A tryptophan sits on a loop of this target, a cysteine proteinase inhibitor from flowering plants, offering a binder a broad ring to pack against. Nearby are a second loop of small, greasy residues and a leucine close to the N-terminus. Our binder is an 80-residue minibinder that meets this surface with two helices.

Target sequence: MASLGGVSDSVGAQNDAEIESLAKFAIEEHNKKENALLEFARVLKAKEQVVAGTMHHLTLEAIDAGKKKIYEAKVWVKPWMNFKQLEEFKHSGDSEA

Starting binder: SLEFLEALKMYYYSQWAPLKNFMFKLMRLLARNMAEGSKEAKAKAKETRKLMKEVAKAMKKIAKKLQKVQRMYKKAAAAQ

The two are predicted to dock like this:
């Protein structure tokens, strides 16, 4: 999908609940696809990019077998179609401690 | 049931607000690409205008539902 604009931070208090919902959606889709049992913990960073819709770039923390791990996810949203799709989900590190 | 109508109003607003926010982003992108004027920018502007039409259709449908709910609320409140 070609980009219509650049990547920018997802800002605003009203976006927090939506961003959390997208992170939970990403984990649910990943668990289903990979037969995994990740548990959502929190969103660490969120960026977005206008494509045909919005591509959300999420850095999130999830729990895998009791261990906190950091993941990167890309979620494509077309709000006028009530459409969401997980485009990428990858382990990018572990939380410190 | 004024409480029900208020909840329905909030539901439709929650559907409308993300579309409005996205429309503003599209309007800014359209302006930027029109100012740039390159062949690639013109292609992006054309695609942005098509997308704006789809978003506008969705916004119009929800706006009509919000107007109807507001009229029902005013009528119910005046009857109290």
């Amino acid at each position: 999908m070609a980009s219509l604009g650049g990547v920018s931070d997802s800002v605003g208090a009203q976006n927090d609940a939506e961003i959390e919902s997208l992170a939970k959606f990403a984990i649910e889709e990943h668990n289903k696809k990979e037969n995994a049992l990740l548990e959502f913990a929190r969103v660490l960073k969120a960026k977005e990019q206008v494509v045909a819709g919005t591509m959300h770039h999420l850095t999130l923390e999830a729990i895998d077998a009791g261990k906190k791990k950091i993941y990167e996810a890309k979620v494509w949203v077309k709000p006028w179609m009530n459409f969401k799709q997980l485009e990428e989900f990858k382990h990018s590190g572990d939380s410190e401690a | 049931s004024l409480e029900f109508l208020e909840a329905l109003k909030m539901y439709y607003y929650s559907q409308w607000a993300p579309l409005k926010n996205f429309m503003f982003k599209l309007m800014r992108l359209l302006a930027r690409n029109m100012a740039e004027g390159s062949k690639e920018a013109k292609a992006k502007a054309k695609e942005t205008r098509k997308l704006m039409k789809e978003v506008a259709k969705a916004m119009k449908k929800i706006a009509k539902k919000l107007q109807k709910v507001q009229r029902m609320y005013k009528k119910a409140a005046a009857a109290q």

Every structure and outcome here is computed, so better or worse binding means a better or worse predicted interface, untested in the lab.

At the start, the binder's first helix contacts the target through L19, F22, K25 and L29, and its second through K44, L51, V55 and A58. Each candidate mutates the current lead, the best design so far, and is compared with it. Mutations always refer to the binder.

## Candidate 1: K25N+L51M

K25, on the first helix, forms a salt bridge with the target's E48. L51, on the second, packs against the target's A52 and W80.

Predicted binding is reduced, and the complex has no reliable pose. Asparagine gives up the charge a salt bridge needs, while methionine trades a branched side chain for a floppier one. Either could be responsible.

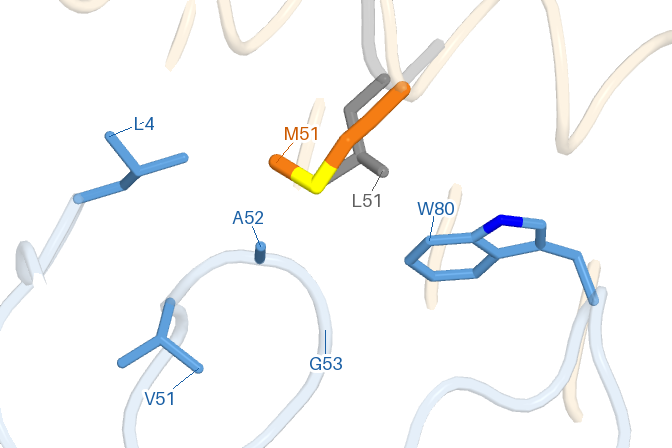
L51M beside the target's L4, V51, A52, G53 and W80, with the old side chain gray, the new one orange and target residues blue. In every panel, a dashed line is a polar contact in that particular model; the discussion ignores those that don't recur across predictions.

## Candidate 2: L26I

L26, on the first helix, only grazes the target's V50. With isoleucine there, predicted binding is essentially unchanged, and the lead stays. The light touch on V50 remains, as one might expect from a side chain of the same size and greasiness.

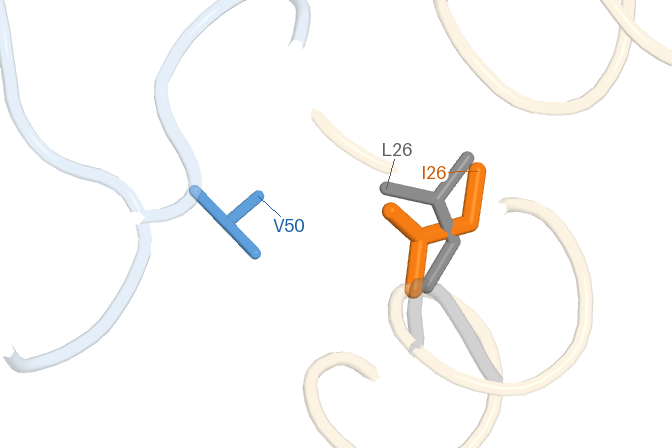
L26I next to the target's V50.

## Candidate 3: A7S

A7 lies early in the first helix and makes no lasting contact with the target. Serine leaves predicted binding about where it was. It makes no lasting contact either, so its hydroxyl probably has little to offer the interface.

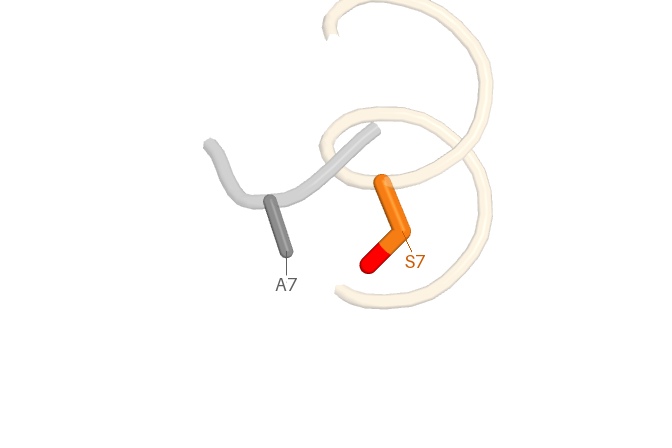
A7S, with no target residue near enough to draw.

## Candidate 4: F22S

The ring of F22, on the first helix, packs against the target's V50, G53 and W80, spanning both loops. Swapping it for serine reduces predicted binding, and the binder no longer docks convincingly. Serine is probably far too small to cover the surface the ring occupied.

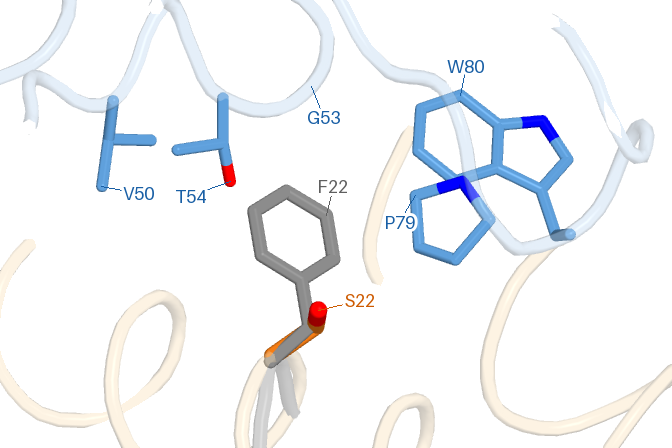
F22S overlaid on the lead's pose, with the target's V50, G53, T54, P79 and W80.

## Candidate 5: L19W

L19, about a helical turn before F22, rests on the target's P79 and W80. Tryptophan here brings reduced predicted binding and an uncertain pose. Stacking rings against proline and tryptophan is often favorable, but this spot may lack room for so bulky a side chain.

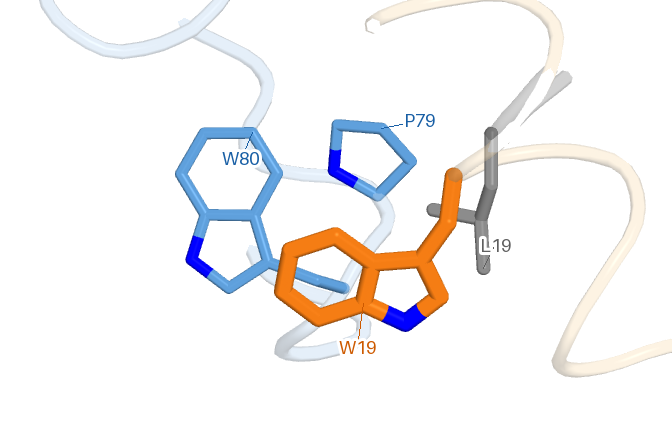
L19W beside the target's P79 and W80.

## Candidate 6: F22H+K44I

This pair alters both helices: F22 lies against the target's V50, G53 and W80, and K44 packs on the target's L4.

The result is reduced predicted binding, with no dependable placement of the binder. Histidine's ring is smaller and more polar than phenylalanine's, and isoleucine lacks lysine's reach. Their effects cannot be separated.

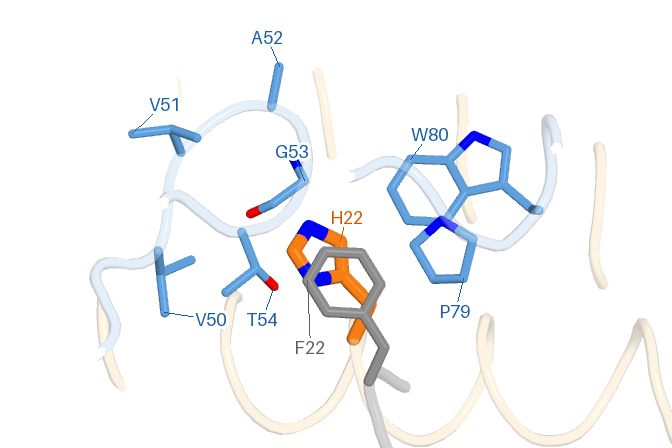
F22H among the target's V50, V51, A52, G53, T54, P79 and W80.

## Candidate 7: N21T

N21, on the first helix, brushes the target's Q14. Predicted binding holds roughly steady with threonine, so the lead is kept. The contact with Q14 fades, which suggests it was contributing little.

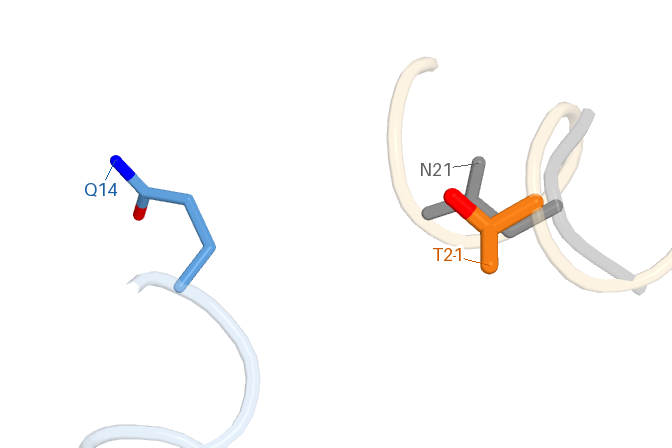
N21T near the target's Q14.

## Candidate 8: T48F+A58M

Both positions are on the second helix, where T48 just reaches the target's L4 and A58 packs against the target's W80.

Together the mutations reduce predicted binding and leave the pose unresolved. Each puts a large side chain in place of a small one, so one or both may hold the helix away from the target.

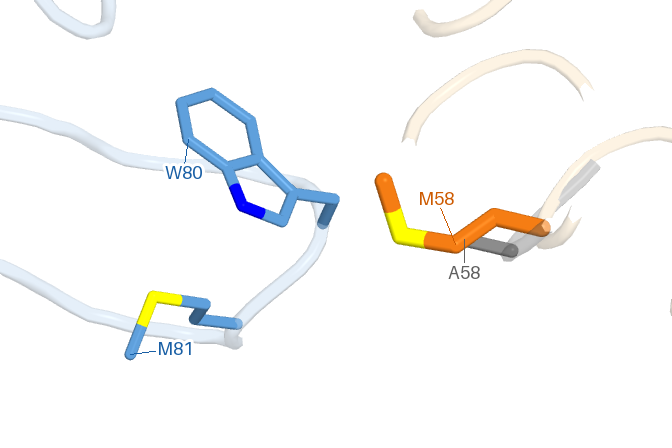
A58M overlaid on the lead's pose, by the target's W80 and M81.

## Candidate 9: F22R+L51S

F22 and L51 both touch the target's W80, with F22 also covering V50 and G53, and L51 covering A52.

Predicted binding is reduced, and no trustworthy pose emerges. A charge and a small hydroxyl seem poor replacements on this largely nonpolar patch, though the pair does not reveal which costs more.

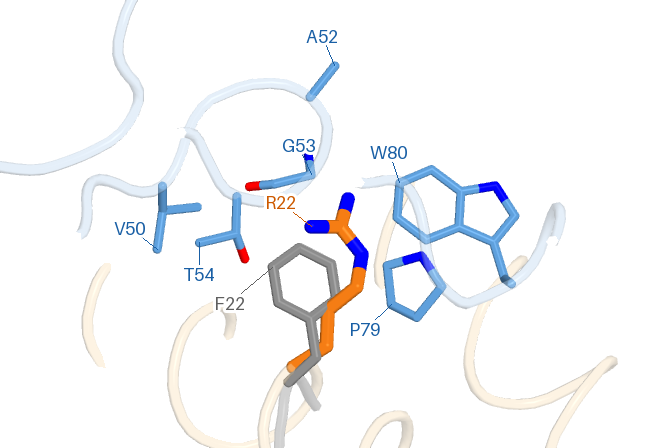
F22R overlaid on the lead's pose, with the target's V50, A52, G53, T54, P79 and W80.

## Candidate 10: L19Q

L19, the leucine lying on the target's P79 and W80, now becomes glutamine. Predicted binding is improved, and this candidate becomes the current lead.

Q19 packs on the same residues, so the contacts alone do not explain the gain. One possibility is that a slim, flexible chain fits where tryptophan did not, while its amide tolerates nearby water better than leucine's tip.

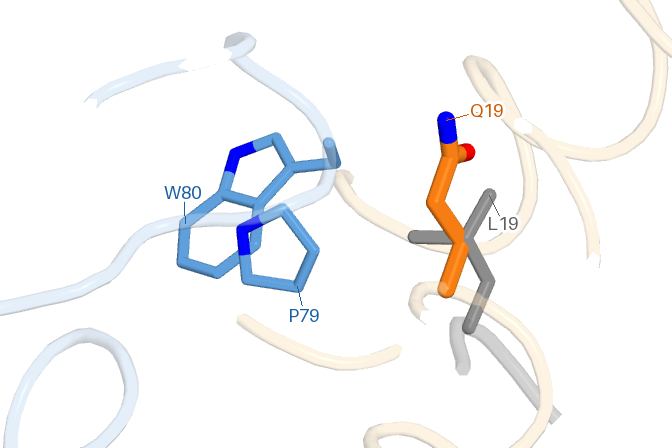
L19Q beside the target's P79 and W80.

## Candidate 11: Q15Y+K44Q

Q15, on the first helix, makes slight contact with the target's N82. K44, on the second, packs against the target's L4.

Against the new lead, predicted binding is reduced. Y15 does pack on N82, but Q44 only skims S3 and L4. The looser hold on L4 may outweigh the added packing, although the tyrosine could carry its own cost.

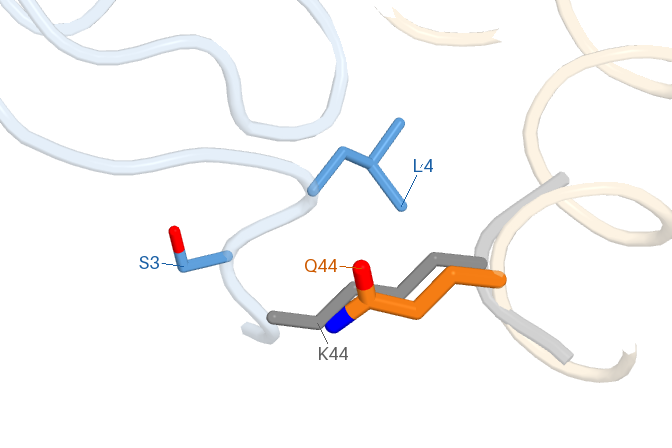
K44Q near the target's S3 and L4.

## Candidate 12: F22Y

In the current lead, F22 packs on the target's V50, G53, P79 and W80. Tyrosine adds a hydroxyl to the tip of that ring.

This improves predicted binding, and Y22 joins Q19 in the lead. The ring still packs on G53, P79 and W80, though no longer on V50, and the residue now hydrogen bonds to the backbone of the target's V51 and G53.

Loops often leave backbone groups without partners, and tyrosine can supply one while keeping a full-sized ring. That combination likely explains the gain, and serine, histidine and arginine all lack it.

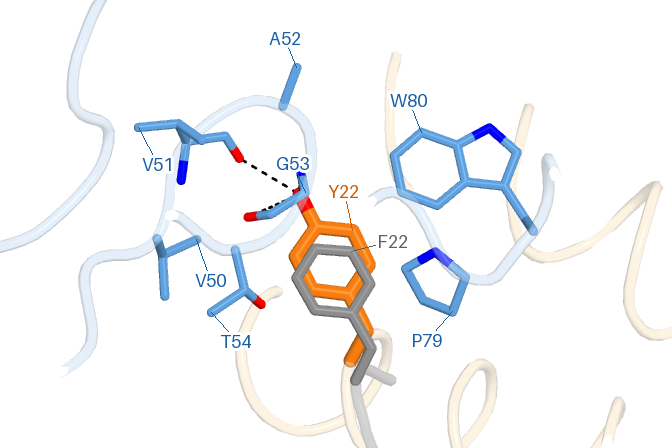
F22Y among the target's V50, V51, A52, G53, T54, P79 and W80.

## Candidate 13: L29F

Further along the first helix, L29 packs against the target's L4, G5 and V50. Predicted binding is reduced when it becomes phenylalanine. F29 keeps L4 and G5 but loses V50, perhaps because a large, rigid ring sits awkwardly beside the target's N-terminal segment.

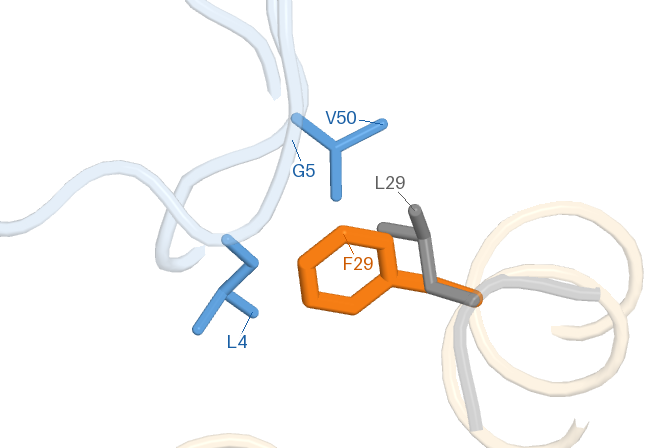
L29F with the target's L4, G5 and V50.

## Candidate 14: E47K

E47, on the second helix, packs against the target's L4. Reversing its charge sharply reduces predicted binding, and the pose becomes unreliable.

A simple packing contact does not account for so large a loss. The binder is already rich in lysine, so another positive charge might disturb its own helices.

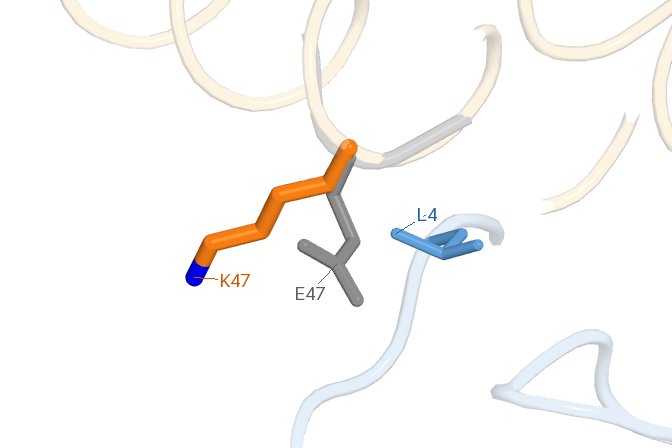
E47K overlaid on the lead's pose, near the target's L4.

## Candidate 15: L26D+L51A

In the current lead, L26 lightly touches the target's L4 and V50, while L51 packs on the target's A52 and W80.

Predicted binding is greatly reduced, with no credible docked structure. Aspartate brings a charge into greasy surroundings, and alanine removes most of the side chain facing W80. Either could do the damage.

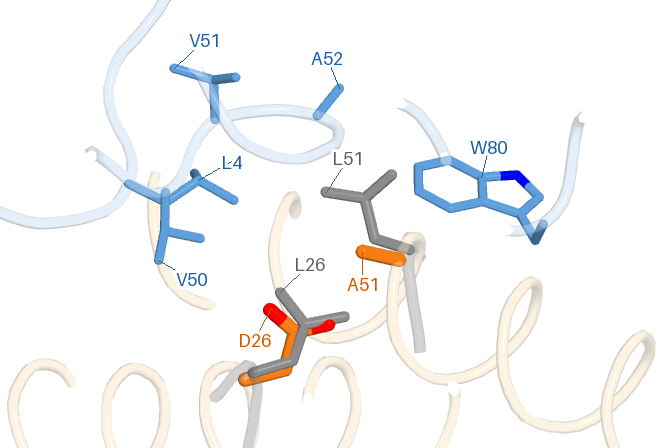
L26D+L51A overlaid on the lead's pose, with the target's L4, V50, V51, A52 and W80.

## Candidate 16: L51R

Here L51 changes alone, with arginine taking its place against the target's A52 and W80. Predicted binding is again much reduced, and the binder finds no settled position.

A long, charged side chain probably fits poorly in this nonpolar space. The setbacks with methionine, serine and alanine also fit a preference for leucine, though each came with a second mutation.

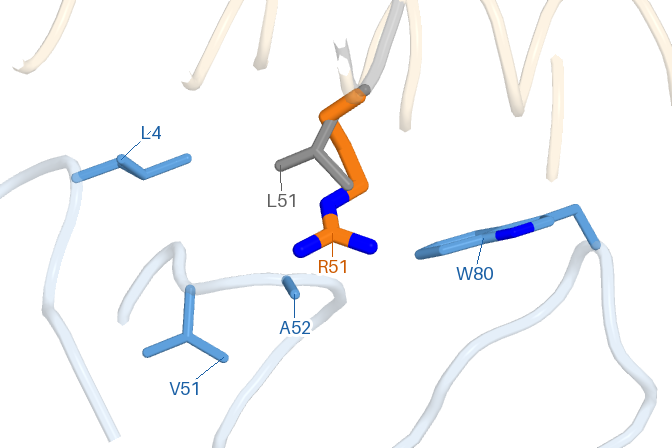
L51R overlaid on the lead's pose, by the target's L4, V51, A52 and W80.

## Candidate 17: L26A

L26, with its glancing contacts to the target's L4 and V50, is trimmed to alanine. The outcome is a large reduction in predicted binding and a pose too uncertain to interpret.

Such light contacts hardly explain it. Since isoleucine was tolerated, hydrophobic bulk here may support the binder's own helix packing or the side chains around it.

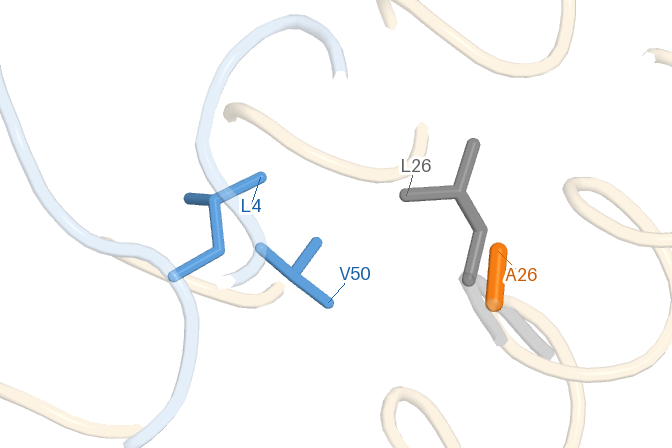
L26A overlaid on the lead's pose, near the target's L4 and V50.

## Candidate 18: L29T+T48A

Both mutations shrink a side chain. L29 packs on the target's L4, G5 and V50, and T48 grazes L4 from the other helix.

Predicted binding is improved, making this the new lead. T29 packs only on L4, A48 still grazes it, and the binder's N33 gains a hydrogen bond to L4's backbone. Smaller side chains may let the target's N-terminal segment settle closer, which would fit the reductions seen with phenylalanine at 29 and, in a pair, at 48. Neither mutation was tested alone, so the credit is shared.

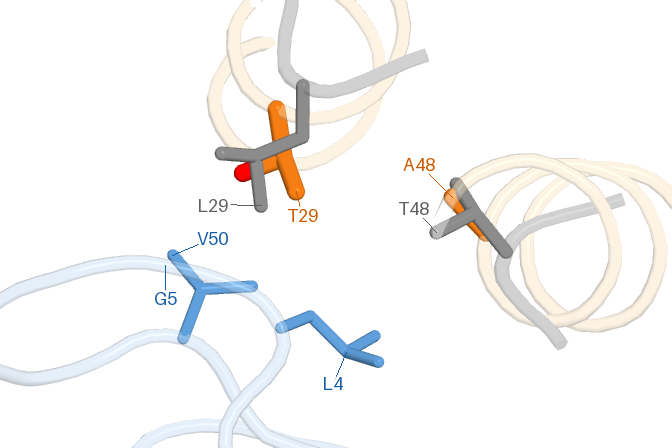
L29T+T48A with the target's L4, G5 and V50.

## What this target wants

The best design overall carries L19Q+F22Y+L29T+T48A. Its predicted binding is far better than the starting binder's, and its interface is modelled with confidence.

Final binder: SLEFLEALKMYYYSQWAPQKNYMFKLMRTLARNMAEGSKEAKAKAKEARKLMKEVAKAMKKIAKKLQKVQRMYKKAAAAQ

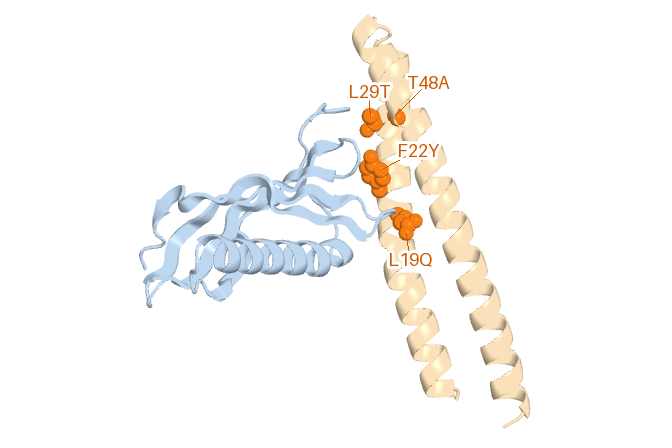
The final complex, with the target pale blue, the binder pale orange and side chains that differ from the start shown as orange spheres.

The predictions favor surrounding the target's W80 from both helices. The binder's Q19, Y22, L51, V55 and A58 pack against it, and E54 adds a hydrogen bond. Position 22 does best with tyrosine, which combines ring packing with hydrogen bonds to the neighboring loop's backbone. Position 19 prefers slender glutamine, and no candidate that replaced leucine at 51 matched the lead.

Around the target's L4, the predictions favor the small pair T29 and A48, packing from K44 and E47, and a backbone hydrogen bond from N33. Position 26 appears to need a sizable hydrophobic side chain despite barely meeting the target. The binder's K25 keeps its salt bridge to the target's E48 in the final design, though its value was never isolated.

The changes to avoid, by these predictions, are bulky rings at 19 or 29, loss of the ring at 22, alanine at 26, and a positive charge at 47 or 51.